# Shaping an antibody against GrlR

A methionine, with its long and flexible nonpolar side chain, sits on a loop of the target, the type III secretion system negative regulator GrlR from Microvirga mediterraneensis. The binder is an antibody Fv. All structures here are computed, so every effect on binding is a prediction, not a measurement.

Target: MEEGLYKVLFQTQLGQGTGVVTVREGRLTGGDSVMYYTGEYTIAQGGIDARLVADTHSVMPGIMSVLGLPKARLHLKGVAEGQSAHLSGTSPDHPGLSFEATLTRLAD

Starting design: VH: EVQLQQSGPGLVKPSQTLSLTCAISGDSISNSTSMWNWIRQSPSRGLEWLGRTFYSTKWFNDYAVSVKSRITINPDTSKNQFSLQLNSVTPEDTAVYYCARISFRKFPGYLELKGTVWGQGTMVTVSS VL: QAVVTQPASVSGSPGQSITISCTGTSSDVGLFSYVSWYQQHPGKAPKLIIYEVNKRNSGISYRFSGSKSGNTASLTISGLQAEDEANYYCSSGAYFWSFGGGTKVTVL

Predicted starting complex, target first:
Amino acid sequence: MEEGLYKVLFQTQLGQGTGVVTVREGRLTGGDSVMYYTGEYTIAQGGIDARLVADTHSVMPGIMSVLGLPKARLHLKGVAEGQSAHLSGTSPDHPGLSFEATLTRLAD
Amino acid sequence: EVQLQQSGPGLVKPSQTLSLTCAISGDSISNSTSMWNWIRQSPSRGLEWLGRTFYSTKWFNDYAVSVKSRITINPDTSKNQFSLQLNSVTPEDTAVYYCARISFRKFPGYLELKGTVWGQGTMVTVSS
Amino acid sequence: QAVVTQPASVSGSPGQSITISCTGTSSDVGLFSYVSWYQQHPGKAPKLIIYEVNKRNSGISYRFSGSKSGNTASLTISGLQAEDEANYYCSSGAYFWSFGGGTKVTVL
């Protein structure tokens, strides 16, 4: 997986959204209009394992993230192929939540 | 104009299963902008959310940690209803049980909650 | 445990204004800024009166108003009437529906 800035398309059973994430030196950092993400990843033979925390950066009345929590840990696994990746997984903080993400490289 | 009508027995013996039904009029249980909840109220615990079912491309459930091992909430699309089953009840499960609809709008990355409609309530006593 | 707290009771005379507080941690009231208020008369289901901190539900009297400052939301009932005698609950959680313990309003 090439390092760089990625678009992320994400979906849970509560809805979908988009954001941006930097993938560099085993670290993931990024955000969207409601949440920011920080975490780590490892890659071996095209397999990716990621652990990150999504946390609210902007509180707005009557708003709930598609994670269904103000802060949640995510444990994700998937495949990385050069300038793209597909990840899926769960949250220990929201049992039953299904999380999927597609990453597409935008810039260096 | 959305109404929720509850039904089910008011007396359940300890160790048995509590079973309630909520019938929906004025909305569809498959409405992807509605979530269908069960809540209970007792003097010792106040209002306590138990769980929900909802449709978003498929059916999903969320359950409160306190009852997760004993609870099942099922939609019935043919009858436009949803049910509560709570297994292995004890006297601590004595409460007024409510079903409730929460409506929302979807936006990229988040949900905006719009309002609630409650059923009339069902008093359930757990006693020998 | 309850994530938000309310006083057990508040009383007032007809025509007066009373205020009910709902205090939570930064993870519930302050962070999410989503607070609803419910009125419950004996033997009846809770009725939504205020949502999104300060928006009145359809058909609710102007005598009911809501506000928030920091981690405390407030429901104010002006022009207190005998019919306002009821229990009042706040809810701050969008996902898990955290309810306060309730406040009994007595009209003297």
């Amino acid at each position: 997986m090439e390092e760089g800035l990625y678009k992320v398309l994400f979906q849970t059973q509560l809805g979908q959204g988009t954001g941006v994430v930097t993938v560099r030196e085993g670290r993931l950092t990024g955000g969207d209009s409601v949440m920011y993400y920080t975490g780590e990843y490892t890659i071996a033979q095209g397999g990716i394992d990621a652990r990150l925390v999504a946390d609210t950066h902007s509180v707005m009345p009557g708003i709930m993230s598609v994670l269904g929590l103000p802060k949640a840990r995510l444990h994700l696994k998937g495949v990385a192929e050069g300038q793209s990746a597909h990840l899926s997984g769960t949250s220990p903080d929201h049992p039953g939540l299904s999380f999927e993400a597609t990453l597409t490289r935008l810039a260096d | 104009e959305v109404q929720l009508q509850q039904s089910g027995p008011g007396l359940v013996k300890p160790s048995q299963t509590l079973s309630l039904t909520c019938a929906i009029s004025g909305d569809s249980i498959s409405n992807s902008t509605s979530m269908w909840n069960w809540i209970r109220q007792s003097p010792s615990r106040g209002l306590e959310w138990l769980g929900r079912t909802f449709y978003s491309t498929k059916w999903f459930n969320d359950y409160a940690v306190s009852v997760k091992s004993r609870i099942t909430i099922n939609p019935d699309t043919s009858k436009n209803q949803f049910s509560l089953q709570l297994n292995s009840v004890t006297p601590e499960d004595t409460a007024v049980y409510y079903c409730a609809r929460i409506s929302f709008r979807k936006f990229p990355g988040y949900l905006e909650l719009k309002g609630t409609v409650w059923g009339q309530g069902t008093m359930v006593t757990v006693s020998s | 445990q309850a994530v938000v707290t309310q006083p057990a009771s508040v009383s007032g005379s007809p025509g007066q204004s009373i205020t009910i507080s709902c205090t939570g941690t930064s993870s519930d009231v302050g962070l999410f800024s989503y607070v609803s208020w419910y009125q419950q008369h004996p033997g009846k289901a809770p009725k939504l009166i205020i949502y999104e901190v300060n928006k009145r539900n359809s058909g609710i009297s102007y005598r009911f108003s809501g506000s928030k400052s920091g981690n405390t939301a407030s429901l104010t009932i002006s022009g207190l009437q005998a019919e306002d005698e009821a229990n009042y609950y706040c809810s701050s959680g969008a996902y898990f529906w955290s309810f306060g313990g309730g406040t009994k309003v007595t009209v003297l």

Binder residues carry H: (heavy chain) or L: (light chain), target residues have no prefix, and numbering is sequential along each chain. Each trial is compared with the parent sequence, the best design so far.

## H:Leu111Trp + L:Tyr95Phe

The starting design has no reliable placement on GrlR, so its contacts are unknown. What follows from enlarging a CDR-H3 leucine and removing a CDR-L3 hydroxyl?

The pair is predicted to impair binding. The placement stays uncertain, and neither change can be singled out.

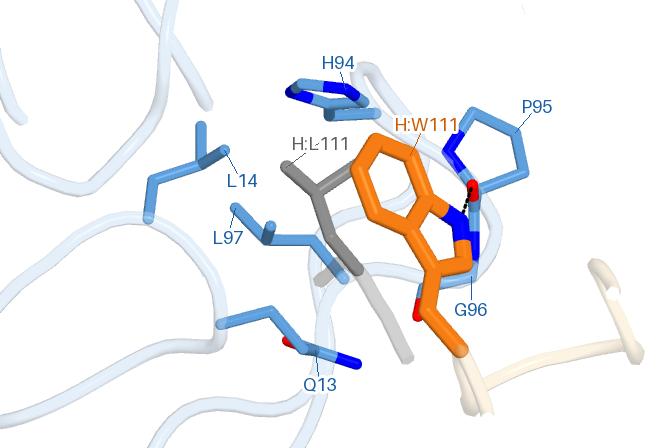
H:Leu111Trp, with the old binder laid onto the new pose, shows the old side chain in gray, the new in orange, and target residues including Gln13, Leu14 and His94 in blue. Here and below, any dashes link polar atoms that lie close in one sampled model; only those that persist from model to model count as bonds in the text.

## H:Phe60Asn + H:Gly109Glu

Neither the CDR-H2 phenylalanine nor the CDR-H3 glycine has known partners. How do an amide and an acid fare in their places?

This variant comes out behind in the prediction. Without a dependable pose, no contacts explain why.

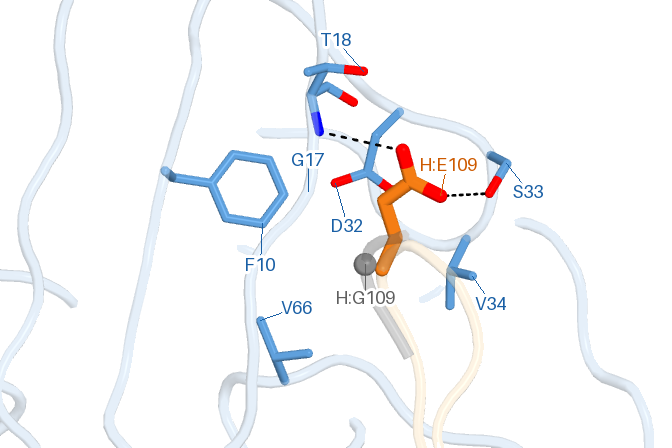
H:Gly109Glu is shown with target residues including Thr18, Asp32 and Val66.

## H:Phe107Thr

What if H:Phe107 in CDR-H3, whose contacts are also unknown, becomes a small, branched threonine?

The result is expected to be a weaker binder. The complex remains unresolved and offers no reason.

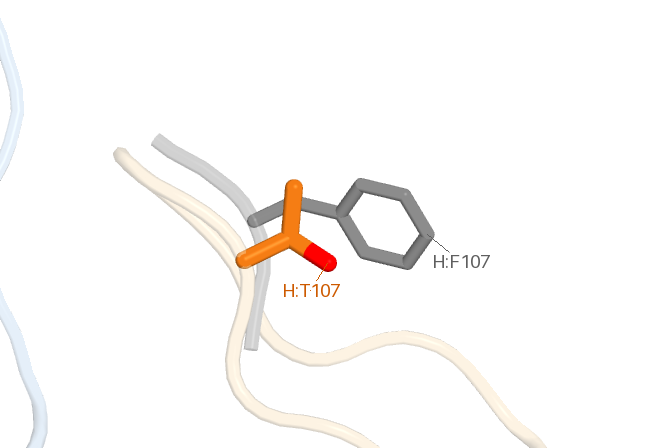
H:Phe107Thr is shown with no target residue close enough to draw.

## H:Leu111Trp

H:Leu111 still has no assignable partners. What does tryptophan do here when the light chain is left alone?

It is predicted to be damaging, again without a settled pose. The larger ring is thus unfavorable by itself in this background, while the separate effect of L:Tyr95Phe remains unknown.

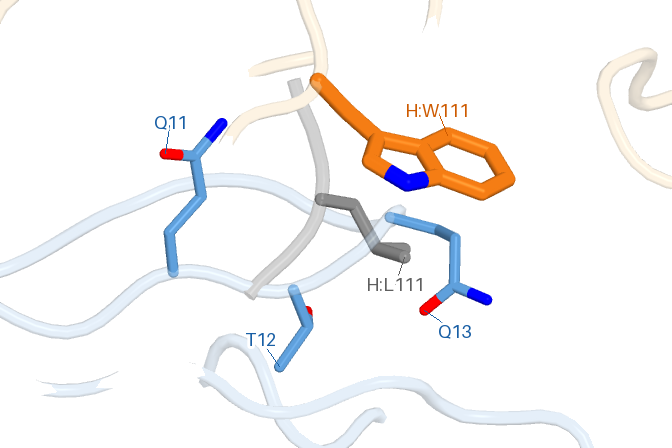
H:Leu111Trp appears near Gln11, Thr12 and Gln13, with the old binder laid onto the new pose.

## H:Phe107Asn

With the surroundings of H:Phe107 still undefined, does asparagine behave differently from threonine?

It too comes out behind in the prediction, and no trustworthy interface appears. Both small polar replacements fare poorly, so the ring may help shape CDR-H3, though no contacts confirm this.

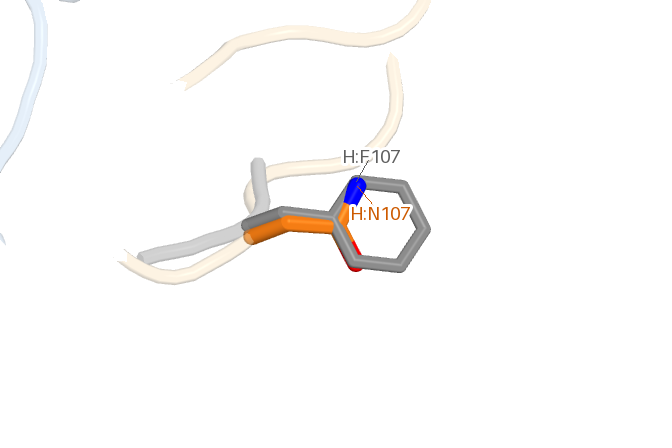
H:Phe107Asn appears with no target residue within drawing distance.

## H:Phe54Asn

H:Phe54 lies in CDR-H2 and has no established contacts. What does exchanging a ring for an amide do here?

The change is predicted to improve binding and enters the parent sequence. The Fv now adopts a credible pose, in which H:Asn54 hydrogen-bonds to the backbone of Gln13 in a target loop. A phenyl ring cannot make that bond, so the amide plausibly helps fix the antibody's position.

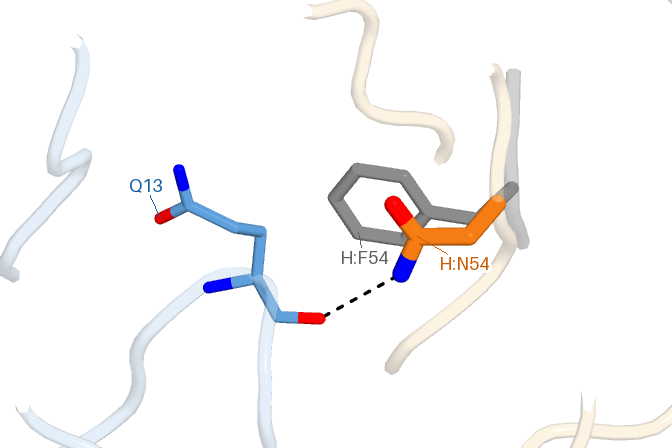
H:Phe54Asn is shown beside Gln13, with the old binder laid onto the new pose.

## L:Tyr34His + L:Tyr95Leu

L:Tyr34 in CDR-L1 rests against Met64. L:Tyr95 in CDR-L3 touches Leu14, Met64, Gly68 and His94, and hydrogen-bonds to His94 and the backbones of Leu67 and Gly68. What happens when both tyrosines are replaced?

The pair is predicted to be tolerated, with no clear gain, and is not kept. L:His34 still meets Met64, while L:Leu95 touches only His94. H:Lys106 loses its bond to the Leu14 backbone, and H:Leu111 leaves Val66. The extensive network around L:Tyr95 apparently contributes less than its size suggests.

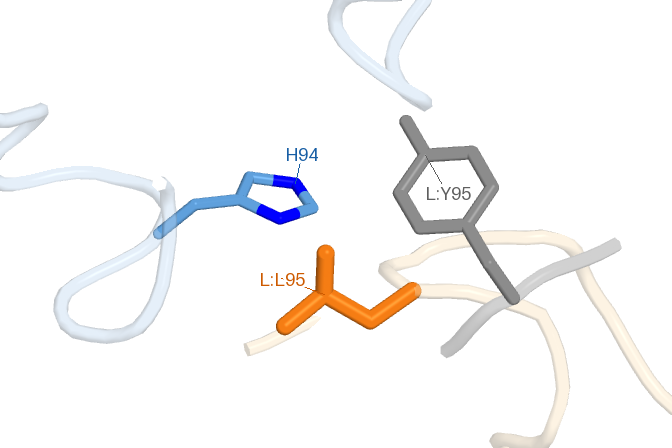
L:Tyr95Leu is shown beside His94, with the old binder laid onto the new pose.

## L:Phe96Tyr

L:Phe96 in CDR-L3 lies against His94. Does adding a hydroxyl matter?

Predicted binding is essentially unchanged, and phenylalanine stays. The tyrosine keeps the His94 contact, although the L:Tyr95 bond to His94 and the H:Leu111 contact with Val66 disappear. The shared ring probably does the useful work.

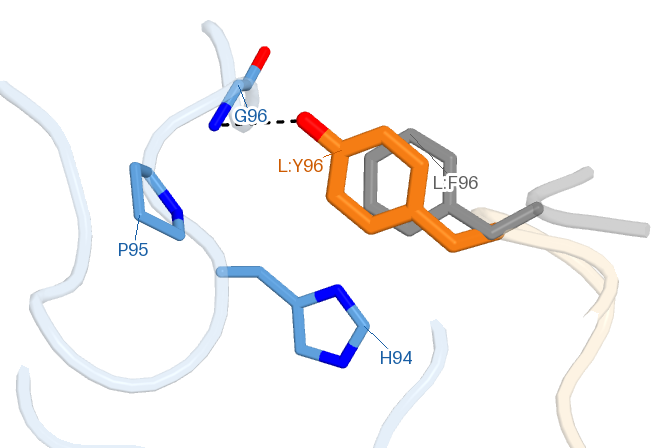
L:Phe96Tyr is shown with His94, Pro95 and Gly96.

## L:Tyr95Met

L:Tyr95 spans the target loops carrying Leu14, Met64 and His94. How does a flexible methionine compare?

It comes out about level in the prediction and is not adopted. L:Met95 makes no lasting target contact, and the H:Lys106 bond to Leu14 and the H:Leu111 contact with Val66 are lost. This single change suggests that the tyrosine is dispensable, perhaps because its hydrogen bonds only repay the cost of shedding water.

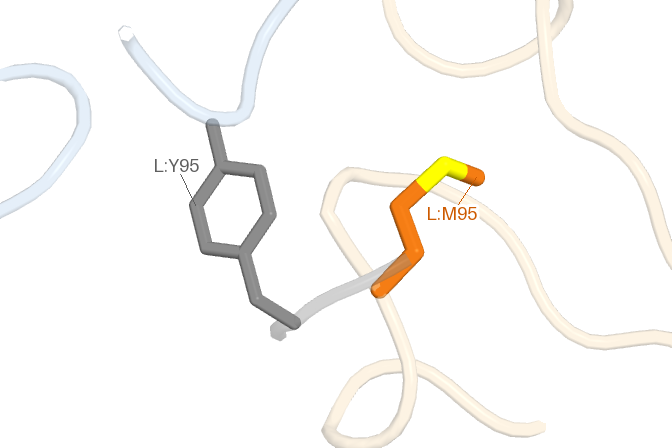
L:Tyr95Met is shown with the old binder laid onto the new pose and no target residue near enough to draw.

## H:Gly109Asn + L:Asn57Pro

H:Gly109 forms backbone-to-backbone hydrogen bonds with Gln16 and Val66, whereas L:Asn57 in CDR-L2 has no regular target partner. What comes of placing an amide at the first and proline at the second?

Together they are predicted to be advantageous, and both are carried forward. H:Asn109 keeps the backbone bonds, fits against Gly17 and Asp32, and hydrogen-bonds to Asp32 and the Thr18 backbone. Elsewhere, H:Thr57 loses its bond to Gln11. Linking a target strand to the Asp32 loop is the likeliest benefit, but L:Pro57, though still without steady contact, could contribute indirectly.

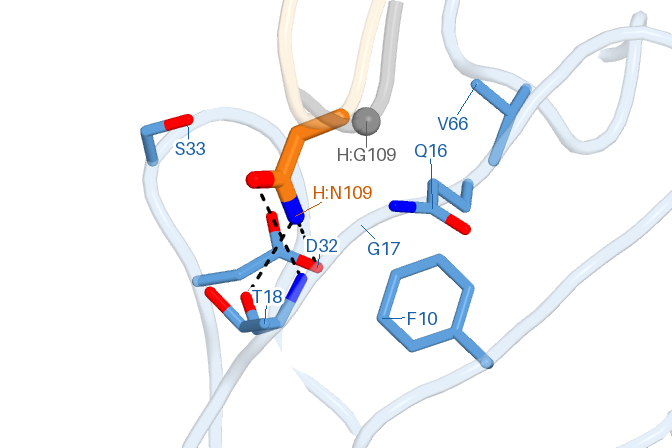
H:Gly109Asn is shown with target residues including Gln16, Gly17, Thr18, Asp32 and Val66.

## H:Ser56Gly + H:Tyr110Arg

H:Ser56 in CDR-H2 touches Gln13, and H:Tyr110 in CDR-H3 lies against Val34 and Ile63. What is the effect of removing one side chain and making the other positively charged?

The variant is expected to be a weaker binder and is set aside. H:Gly56 loses Gln13, H:Arg110 retains only Ile63, and H:Asn109 loses its backbone bond to Val66. A charged group probably suits this nonpolar patch less than a ring does, though the glycine may share responsibility.

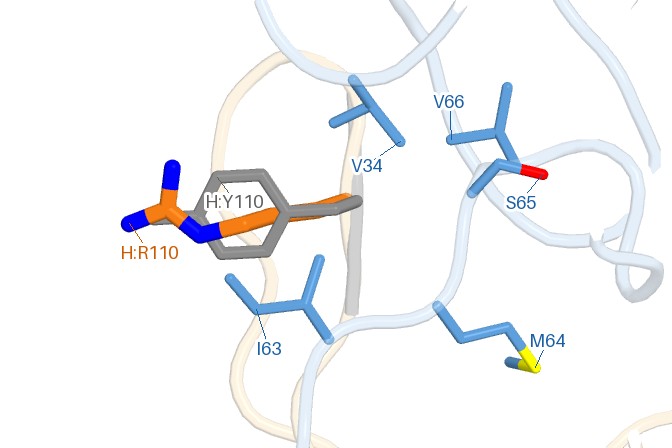
H:Tyr110Arg is shown with target residues including Val34, Ile63 and Val66.

## H:Glu112Tyr + H:Leu113Tyr

Further along CDR-H3, H:Glu112 touches Ile63, and H:Leu113 shares a backbone hydrogen bond with Gly62. How do tyrosines fare at both positions?

They are predicted to be tolerated, and the parent sequence stands. H:Tyr112 meets Gly62, H:Tyr113 only grazes it, and H:Ser56 loses contact with Gln13. The added aromatic surface seems to find little to cover.

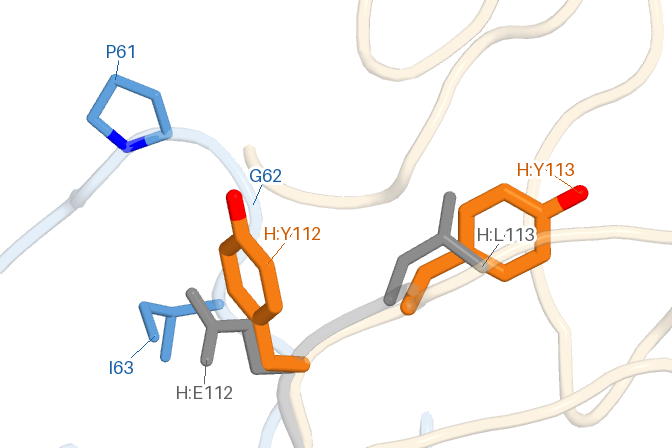
H:Glu112Tyr + H:Leu113Tyr is shown with Pro61, Gly62 and Ile63.

## L:Gly30Leu + L:Tyr95Leu

L:Gly30 in CDR-L1 just brushes Pro70. In the current parent sequence, L:Tyr95 hydrogen-bonds to Gln13 and His94 and touches Leu14, Met64, Gly68 and His94. What happens with leucine at both positions?

This pair comes out ahead in the prediction and is kept. L:Leu95 rests against Leu14, while L:Leu30 has no persistent target contact. Nearby, L:Phe32 gains contacts with Lys71 and Asp93, and L:Tyr34 bonds to the Ser65 backbone. H:Ser56 no longer touches Gln13.

Replacing a flexible glycine may settle CDR-L1 so that its aromatic residues engage better. L:Tyr95Leu brings no gain in its earlier pairing, but the background differs here, so neither leucine can take sole credit.

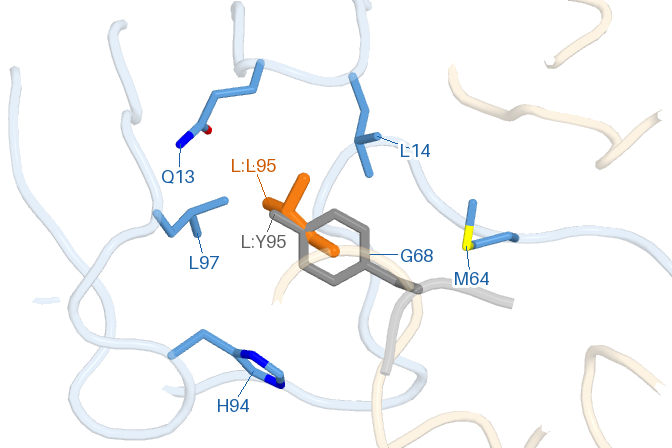
L:Tyr95Leu is shown with target residues including Leu14, Met64 and His94.

## H:Ser56Asn + H:Phe60Tyr

H:Ser56 now hydrogen-bonds to Gln11, and H:Phe60 lies against Gln13 and Ser98. Does more hydrogen-bonding capacity in CDR-H2 make a difference?

The predicted effect is neutral, and neither change is retained. H:Asn56 bonds through its backbone to Gln11 and also bonds to the Thr12 backbone. H:Tyr60 keeps the ring's contacts, adds Thr12 and bonds to Gln11, which H:Thr57 now bonds to as well. However, H:Asn109 loses its backbone bond to Val66, and L:Ala94 leaves Met64. Gains in one region may be offset in another.

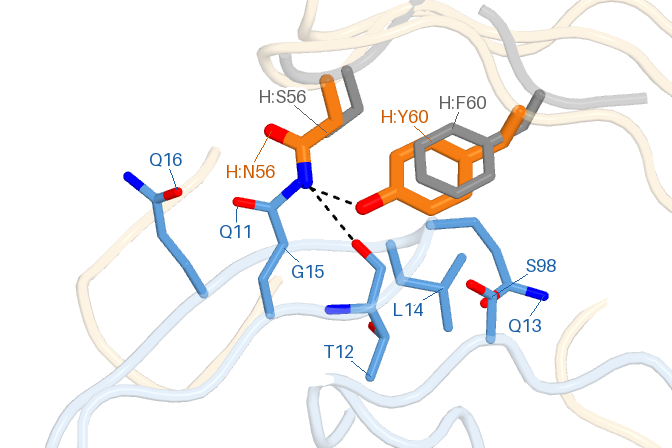
H:Ser56Asn + H:Phe60Tyr is shown with target residues including Gln11, Thr12, Gln13 and Ser98.

## H:Asn109Arg

H:Asn109 touches Gly17 and bonds to Asp32 and the backbones of Gln16, Thr18 and Val66. What does a positive charge do beside that aspartate?

Arginine is predicted to be severely damaging and is not kept. It forms a salt bridge with Asp32, reaches Phe10, Val34 and Met35, and retains the Val66 bond, but loses the bonds to Gln16 and Thr18. H:Phe60 also trades Ser98 for Thr12, and H:Thr57 gains a bond to Gln11. The long side chain probably disrupts pairing with the strand while pushing charge among nonpolar residues, costs the salt bridge cannot cover.

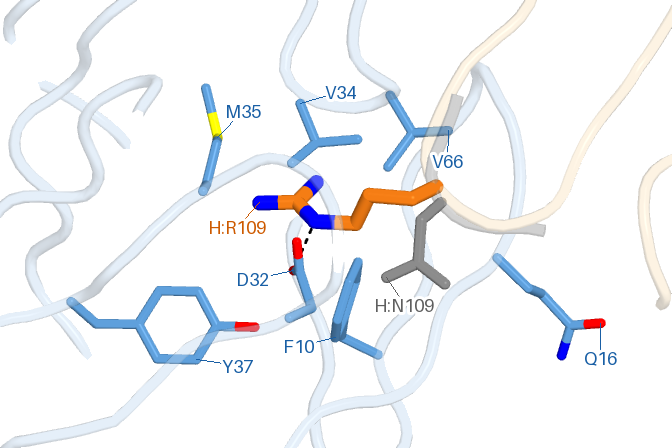
H:Asn109Arg is shown with target residues including Phe10, Asp32, Val34 and Met35.

## The resulting design

The best design combines H:Phe54Asn + H:Gly109Asn + L:Gly30Leu + L:Asn57Pro + L:Tyr95Leu. It is expected to be a far stronger binder than the starting design, and its interface is modeled with confidence.

Final design: VH: EVQLQQSGPGLVKPSQTLSLTCAISGDSISNSTSMWNWIRQSPSRGLEWLGRTNYSTKWFNDYAVSVKSRITINPDTSKNQFSLQLNSVTPEDTAVYYCARISFRKFPNYLELKGTVWGQGTMVTVSS VL: QAVVTQPASVSGSPGQSITISCTGTSSDVLLFSYVSWYQQHPGKAPKLIIYEVNKRPSGISYRFSGSKSGNTASLTISGLQAEDEANYYCSSGALFWSFGGGTKVTVL

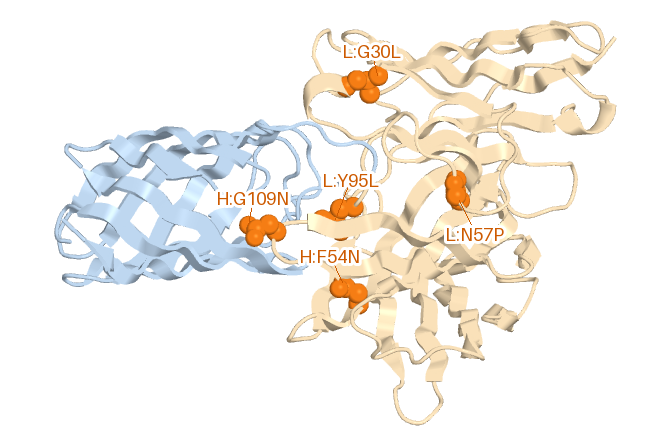
The whole final complex shows the target in pale blue and the binder in pale orange, with side chains that differ from the start as orange spheres.

## What GrlR wants from a binder

The predictions favor compact amides where the target offers backbone partners: H:Asn54 at Gln13, and H:Asn109 between the Gln16 to Thr18 strand, Asp32 and Val66. Only the first is isolated as a gain over its starting residue.

They also favor nonpolar and aromatic cover for the target's loops. H:Phe104 and H:Leu111 contact both Leu14 and Met64, with L:Leu95 on Leu14 and L:Tyr34 on Met64. H:Tyr110 covers Val34 and Ile63, while L:Phe32 and L:Phe96 engage the His94 loop. H:Lys58 adds a salt bridge to Glu100, although no trial tests its value. Light-chain positions 95 and 96 accept some variation, and L:Leu30 and L:Pro57 belong to favorable pairs without steadily touching the target.

The predictions argue most strongly against arginine at heavy-chain position 109. Glutamate there and arginine at heavy-chain position 110 are also suspect, though each is tested only in a pair. In the starting background, small polar replacements for H:Phe107 and tryptophan for H:Leu111 are disfavored. Extra contacts bring no predicted gain in any trial that also breaks the backbone pairing of CDR-H3 with the target.